User: How does an antibody grip a mostly helical site where acidic and basic side chains lie among hydrophobic ones, given that burying a charge without a partner is costly?

The target is a secreted protein, possibly just one domain: MQTASALARPAHAQRTVDLEAEMAYWRQAHANGRLGRHGFSDYASLLKMGYDVYLAYPRATEAQLYRVLQESYHHLAPSLAVPWDEARWLVRHAWHHLQQSGRSH

The starting antibody Fv is: VH: EVQLVQSGAEVKKPGESLKISCKGSGYSFTLYLIGWVRQMPGKGLEWMGIIDPDFSITRYSPSFQGQVTISADKSITTAYLQWSSLKASDTAMYYCARTSFLRSFGYWGQGTLVTVSS VL: DIVMTQTPLSSPVTLGQPASISCRSSQSLQLLYGINMLSWLQQRPGQPPRLLIYDASKRASGVPDRFSGSGAGTDFTLKISRVEAEDVGVYYCMQQLVLPVTFGGGTKVEIK

Backbone model:
Amino acid sequence: MQTASALARPAHAQRTVDLEAEMAYWRQAHANGRLGRHGFSDYASLLKMGYDVYLAYPRATEAQLYRVLQESYHHLAPSLAVPWDEARWLVRHAWHHLQQSGRSH
Amino acid sequence: EVQLVQSGAEVKKPGESLKISCKGSGYSFTLYLIGWVRQMPGKGLEWMGIIDPDFSITRYSPSFQGQVTISADKSITTAYLQWSSLKASDTAMYYCARTSFLRSFGYWGQGTLVTVSS
Amino acid sequence: DIVMTQTPLSSPVTLGQPASISCRSSQSLQLLYGINMLSWLQQRPGQPPRLLIYDASKRASGVPDRFSGSGAGTDFTLKISRVEAEDVGVYYCMQQLVLPVTFGGGTKVEIK
């Protein structure tokens, strides 16, 4: 968790990452029926895993992040109720949403 | 500034119950997992389990399944490790540590020494 | 369960000399090429464990560069290029690829 990316990004104060706001956004999306039929705890686990991948490899391309996500899903979260096809779609949208949030003040 | 502060040392007798605590501060408690690690006197480290404190979802090591209860109260940013009936073999140092799916245990509590003897 | 085997069990070292600790896993810890879910922890006498190295070779924040990690797959090494008095303690490897998380048995580094 003490990655250089977490420390280095404050050199651009306009690009802070607010994961609490991201999780609040997705909780609201779930309450509005936009995520699917599983309980929010299952989606939240995927979102947290996806954000962990994103933050762990700050210089990775989206293709590289996707490969890390795929392996993480299969190795680290074998009991998740959400199937891989749904999980990868959700996490990709979460990364795009985070990137747009990180560019805002 | 990330800190995990554990409850103080305990001296107990076999058969007594115990609940020890781990209070997190300096970070968003519900975004990370808390793991518990046992270290028996003069021995190595043993992973006991983890909790997602947002939803109180736990995963136990098979060696500890049914032996302890891991829980959390996110409103006071605190995780717990609990025994219903202590045994002398539970004498050990117990650590909590913050982790996530990919990131290693980067932050550790100071430890809680539990001594169980007649 | 992935079994982690450390050698040596004890490494008495003359101050200023190098130390090398080996860790072998019963299964590959590779998540992807260049990514191995292997960490090294230091436990100084009377202290909690401290993260030194993650991803097999990356130093955690505040860890001096005399500590280096290498290896991939099933074979990993922690090196201390010049042992200092503050480096006395027990070192553990740890895998986080597959639950349950498992640790090596530890290597005690001490000044002789």

Model: It has to match both shape and charge. Every structure and binding effect described here is computed, not measured. H: and L: mark the antibody's heavy and light chains, unprefixed residues belong to the target, and numbering is sequential along each chain. Each variant is built on and compared with the reference, the best design so far.

User: What does H:threonine 30 to alanine do in CDR-H1?

Model: It ranks worse. H:Thr30 hydrogen bonds to Lys48 through its backbone, which alanine could also do. The variant has no reliable modelled placement, so contacts leave the loss unexplained.

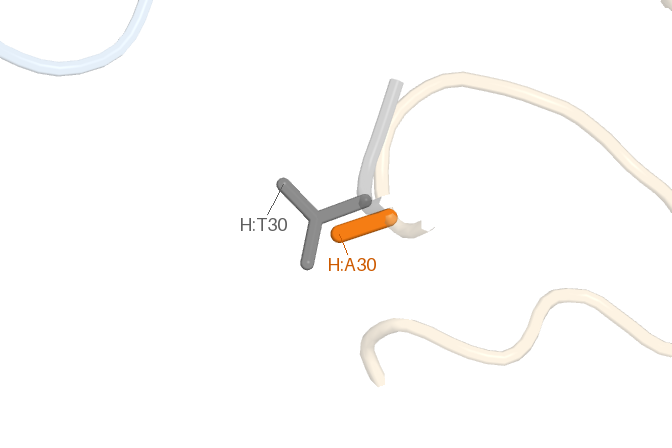
H:threonine 30 to alanine, old side chain gray and new orange, with no target residue (blue in other close-ups) near enough to draw. Here and below, any dashes link polar atoms that lie close in one sampled model; a bond that most other predictions lack is treated as absent in the text.

User: And H:aspartate 54 to glutamate, in CDR-H2?

Model: The ranking is essentially unchanged, so the reference stays. Aspartate forms a salt bridge with Lys48, and the longer glutamate reaches Arg27 as well. Desolvation and lost flexibility may offset the extra pairing.

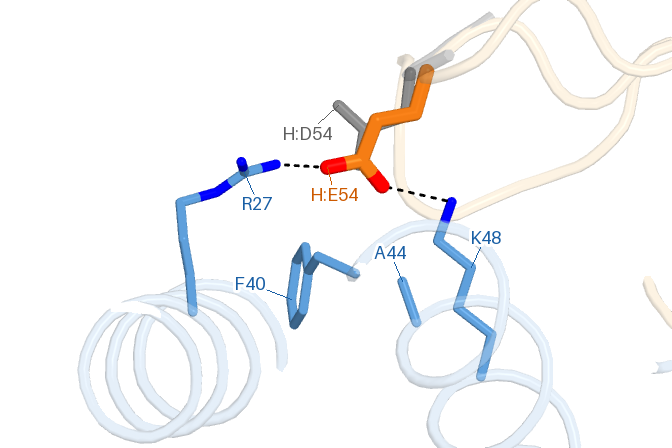
H:aspartate 54 to glutamate, with Arg27, Phe40, Ala44 and Lys48.

User: What about H:aspartate 52 to tryptophan, in the same loop?

Model: It comes out about level and is not kept. Lys48 loses its salt bridges to H:Asp52 and H:Asp54, while the indole rests against Ala44, Ser45 and Lys48. New packing and rearranged hydrogen bonds seem to compensate.

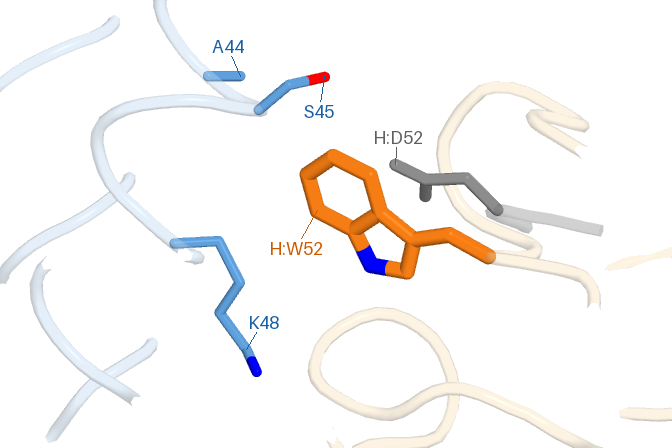
H:aspartate 52 to tryptophan, with Ala44, Ser45 and Lys48.

User: How does H:phenylalanine 101 to isoleucine fare in CDR-H3?

Model: It is predicted to diminish binding. The ring lies against Lys48, Met49 and Leu76. The variant cannot be placed with confidence, but a smaller, branched side chain plausibly fails to span that patch.

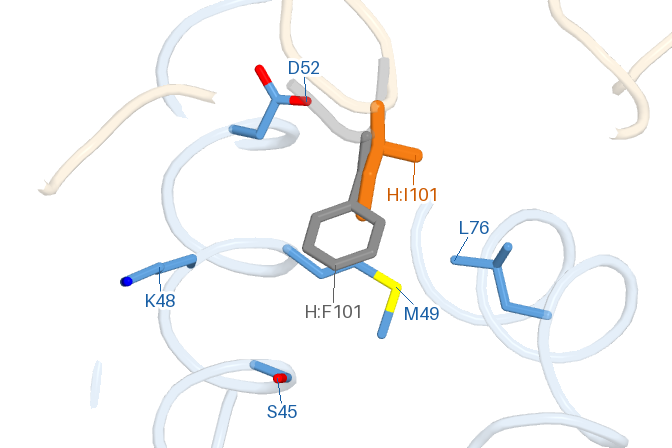
H:phenylalanine 101 to isoleucine, with Lys48, Met49 and Leu76.

User: And L:glutamine 96 to leucine, in CDR-L3?

Model: This comes out behind in the prediction. Glutamine only grazes Leu76, and the variant's position is uncertain, so the contacts offer no clear cause.

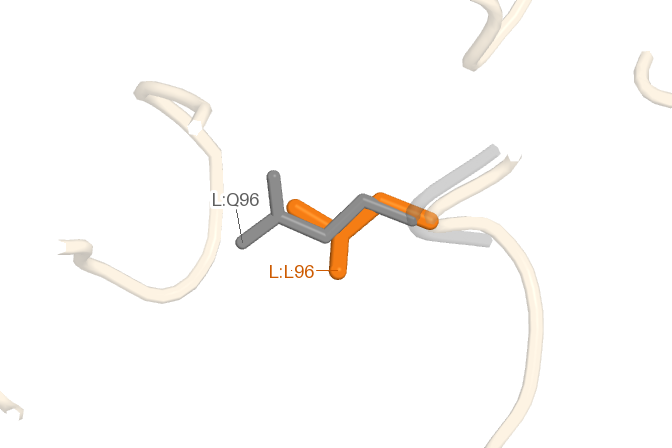
L:glutamine 96 to leucine, with no target residue close enough to show.

User: Suppose H:threonine 30 to serine and H:tyrosine 32 to leucine, in CDR-H1, accompany H:aspartate 52 to threonine?

Model: The combination ranks far worse, with no dependable model of the complex. Threonine cannot reproduce the salt bridge from H:Asp52 to Lys48, but tryptophan gives that up without penalty. H:Thr30 binds through its backbone and H:Tyr32 has no consistent target contact, so no single mutation can be blamed.

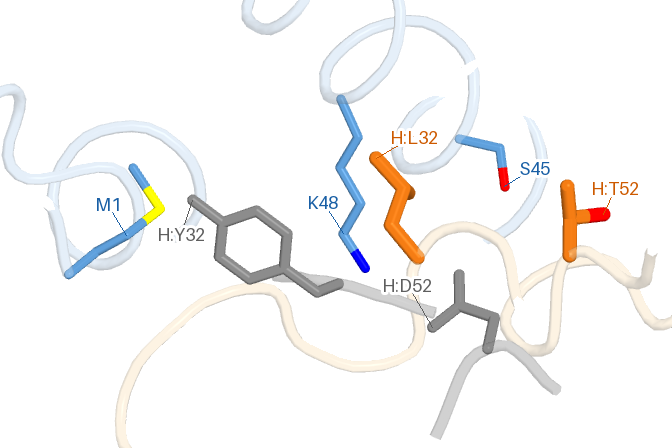
H:tyrosine 32 to leucine and H:aspartate 52 to threonine, with Met1, Ser45 and Lys48.

User: What happens with L:isoleucine 35 to leucine, in CDR-L1?

Model: It is predicted to diminish binding sharply. Isoleucine sits against Tyr57, while the variant finds no convincing placement. The two side chains are isomers, which suggests that the position of the branch matters.

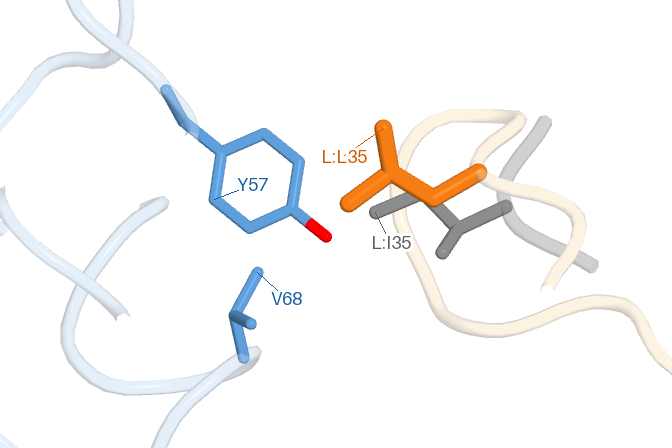
L:isoleucine 35 to leucine, with Tyr57 and Val68.

User: And L:leucine 31 to phenylalanine, in that loop?

Model: It falls far behind in the prediction. Leucine lies against Glu71, where a rigid ring may be too bulky, though the variant's geometry is too uncertain to tell.

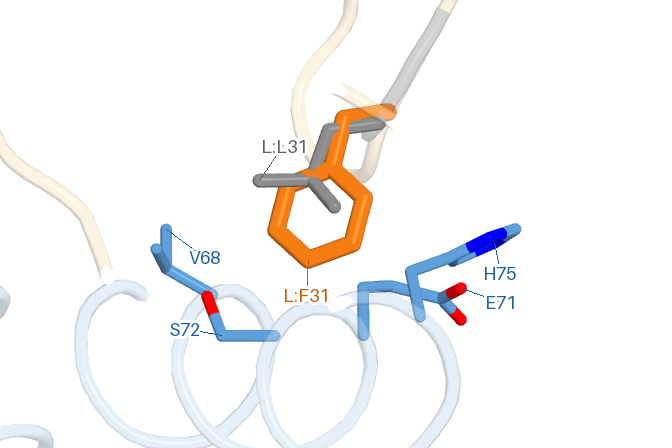
L:leucine 31 to phenylalanine, overlaid on the reference pose, with Val68, Glu71, Ser72 and His75.

User: What about H:aspartate 54 to glutamate and H:threonine 58 to isoleucine in CDR-H2, plus L:leucine 32 to valine in CDR-L1?

Model: This variant ranks better and becomes the reference. H:Glu54 adds Arg27 to its pairing with Lys48, H:Ile58 makes no lasting target contact, like the threonine before it, and L:Val32 keeps Val68 and Glu71 but releases Arg67. Glutamate alone is neutral, so the gain presumably involves the other mutations or the combination.

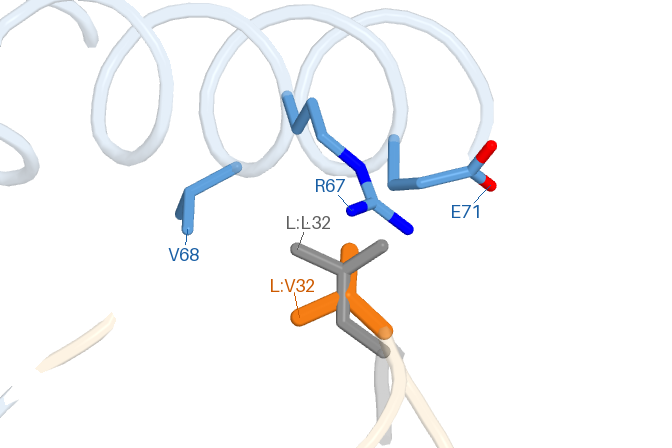
L:leucine 32 to valine, with Arg67, Val68 and Glu71.

User: How about H:arginine 103 to proline, in CDR-H3?

Model: It ranks worse. In the reference, arginine forms a salt bridge with the target's Asp52 and touches Ala56. Proline does neither, the antibody shifts, and H:Leu102 loses its backbone hydrogen bond to that aspartate. Both lost charge and a constrained backbone could contribute.

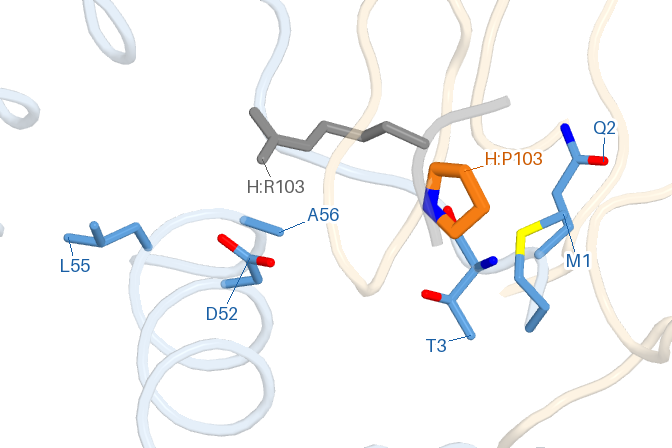
H:arginine 103 to proline, with target residues including Asp52, Leu55 and Ala56.

User: And H:serine 100 to glycine, also in CDR-H3?

Model: Binding is predicted to diminish. Serine hydrogen bonds to the target's Asp52, which glycine hardly reaches. Having no side chain probably costs useful contact and may loosen the loop.

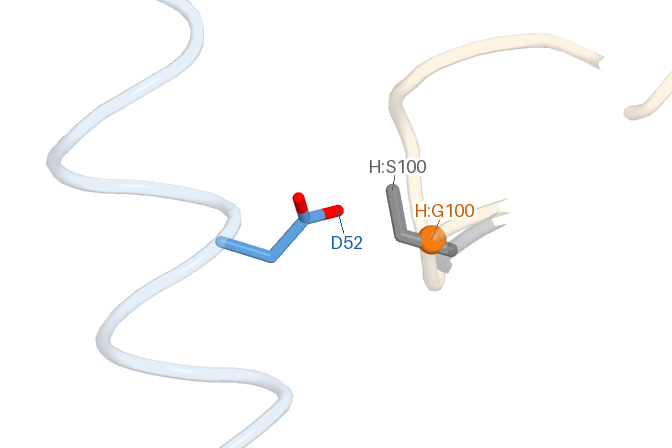
H:serine 100 to glycine, with the target's Asp52.

User: What does L:leucine 97 to aspartate do in CDR-L3?

Model: It ranks much worse. Packing against His75 gives way to a backbone hydrogen bond, and L:Val32 loses contact with Val68. The new carboxylate sits near Glu71, making charge repulsion a likely cause.

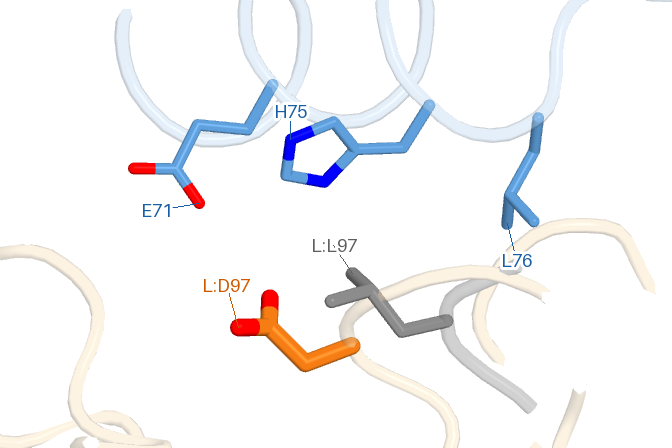
L:leucine 97 to aspartate, with Glu71, His75 and Leu76.

User: And H:serine 100 to asparagine?

Model: It comes out ahead in the prediction and is carried forward. Asparagine rests against the target's Asp52 without serine's hydrogen bond. H:Ile57 gains contact with Pro78, H:Arg59 with the Ala77 backbone and H:Phe101 with Ser45, although contacts with Met23 and Val68 and the H:Leu102 backbone bond lapse. Taken with glycine, this suggests that filling the space matters more than that particular hydrogen bond from serine.

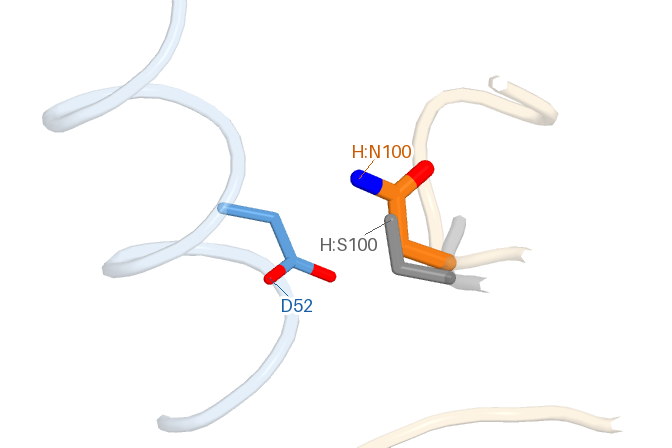
H:serine 100 to asparagine, with the target's Asp52.

User: What about H:phenylalanine 101 to asparagine?

Model: That ranks worse. Asparagine keeps Met49 and adds a hydrogen bond to the target's Asp52, but gives up packing against Ser45, Lys48 and Leu76 as the antibody shifts. As with isoleucine, the ring's breadth appears hard to replace.

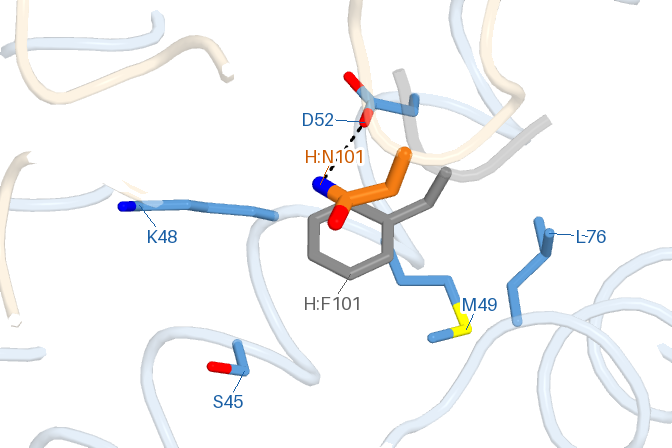
H:phenylalanine 101 to asparagine, with the target's Ser45, Lys48, Met49, Asp52 and Leu76.

User: How do H:leucine 31 to methionine, H:arginine 59 to leucine and L:methionine 37 to valine fare together?

Model: They come out far behind in the prediction. In the reference, H:Leu31 in CDR-H1 touches Leu19, H:Arg59 in CDR-H2 hydrogen bonds to the Ala77 backbone, and L:Met37 in CDR-L1 brushes Tyr57. A leucine side chain cannot make that bond, but the complex is poorly defined and the effects cannot be separated.

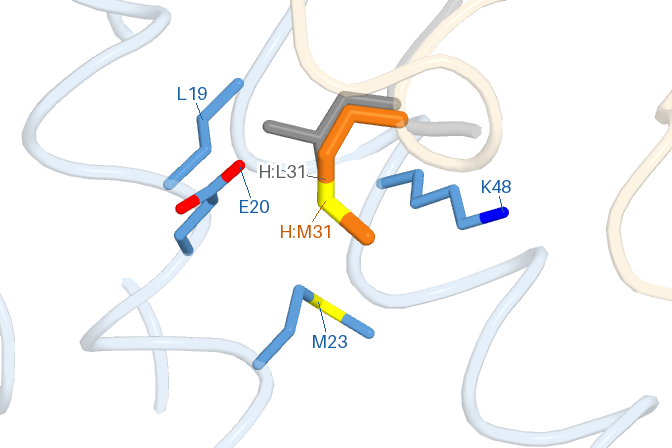
H:leucine 31 to methionine, with Leu19, Glu20, Met23 and Lys48.

User: And L:valine 98 to lysine, in CDR-L3?

Model: It is predicted to boost binding and joins the reference. Lysine preserves valine's packing against His75 and adds a salt bridge to Glu71. Hydrogen bonds also appear from H:Arg103 to Ser72 and from the L:Leu99 backbone to His75. A hydrocarbon stem with a positive tip seems well suited to this spot.

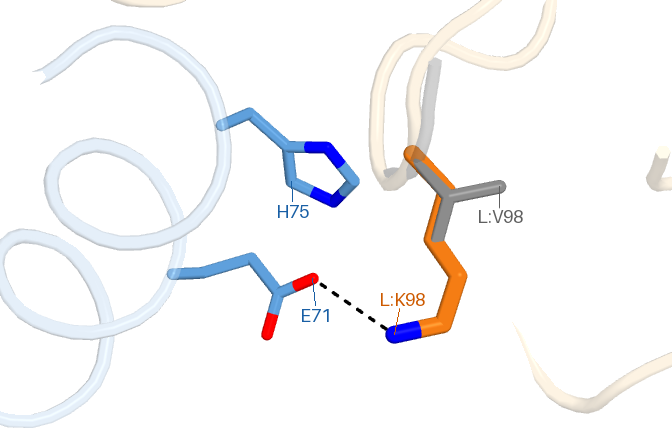
L:valine 98 to lysine, with Glu71 and His75.

User: What does L:tyrosine 33 to serine do in CDR-L1?

Model: It ranks far worse. Tyrosine's backbone hydrogen bonds to Gln64, whereas serine only skims Val68 and Glu71. The antibody moves, gaining some contacts but parting H:Ile50 from Leu76 and H:Ile57 from Pro78. The ring may help hold the loop in position.

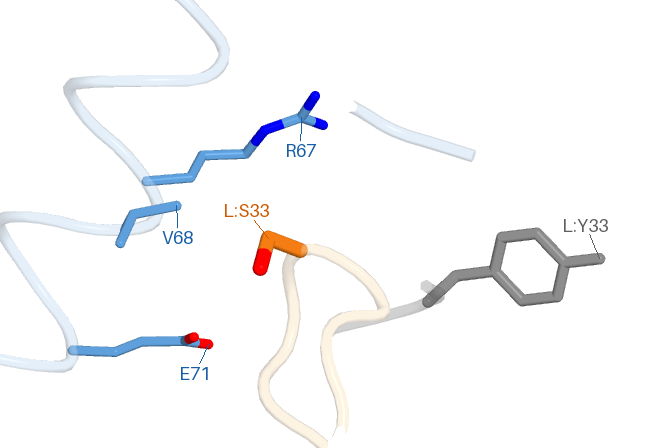
L:tyrosine 33 to serine, with the reference overlaid on the new pose beside Arg67, Val68 and Glu71.

User: What about H:isoleucine 57 to lysine, H:phenylalanine 101 to asparagine and L:valine 101 to isoleucine together?

Model: The set comes out behind in the prediction. H:Lys57 in CDR-H2 trades Pro78 packing for a salt bridge to Asp42 and a hydrogen bond to Ser45. The light-chain position, in CDR-L3, has no persistent target contact either way. H:Asn101 again sheds most of the ring's packing and, being unfavorable alone, probably contributes.

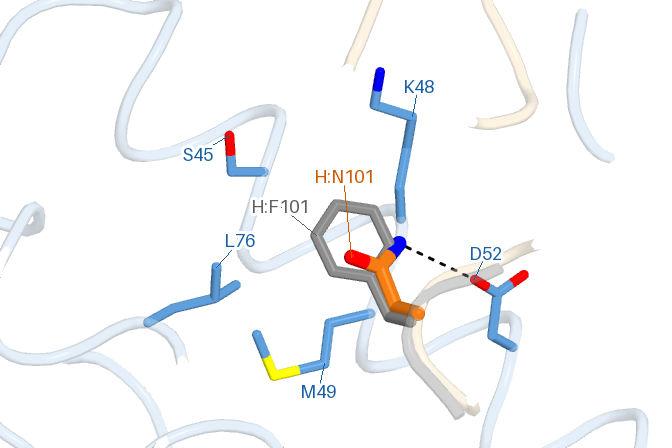
H:phenylalanine 101 to asparagine in the combined variant, with Lys48, Met49 and Leu76.

User: Which design is best overall?

Model: The one carrying H:Glu54, H:Ile58, H:Asn100, L:Val32 and L:Lys98. It ranks far better than the start, with a confidently predicted interface.

Its sequence is: VH: EVQLVQSGAEVKKPGESLKISCKGSGYSFTLYLIGWVRQMPGKGLEWMGIIDPEFSIIRYSPSFQGQVTISADKSITTAYLQWSSLKASDTAMYYCARTNFLRSFGYWGQGTLVTVSS VL: DIVMTQTPLSSPVTLGQPASISCRSSQSLQLVYGINMLSWLQQRPGQPPRLLIYDASKRASGVPDRFSGSGAGTDFTLKISRVEAEDVGVYYCMQQLKLPVTFGGGTKVEIK

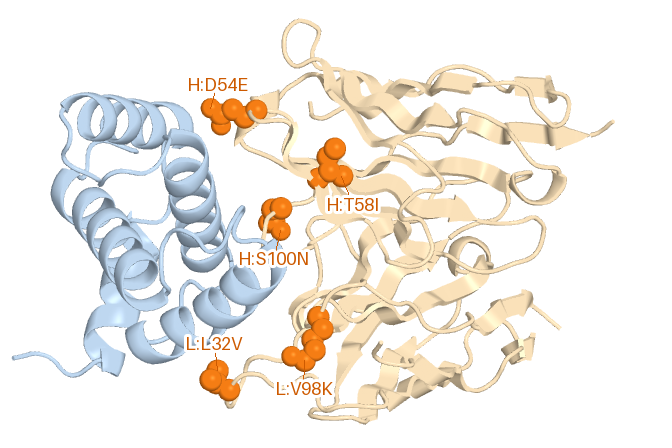
The whole final complex, target pale blue and antibody pale orange, with side chains that differ from the start as orange spheres.

User: So what does this target want from a binder?

Model: The predictions favor a broad aromatic ring at H:Phe101, spanning Lys48, Met49 and Leu76. Beside it, they prefer H:Asn100 to serine or glycine against the target's Asp52, and H:Arg103 to proline.

On the flanks, they favor complementary charge. An acid at H:54 faces Lys48, with glutamate also reaching Arg27, while H:52 accepts either aspartate or tryptophan. Near Glu71, the preference is for positive L:Lys98 beside nonpolar L:Leu97. In CDR-L1, shape appears decisive, favoring L:Leu31, L:Tyr33 and L:Ile35.

The predictions argue against placing an acid beside Glu71, shrinking the rings at H:101 or L:33, and assuming that one hydrophobic side chain can stand in for another.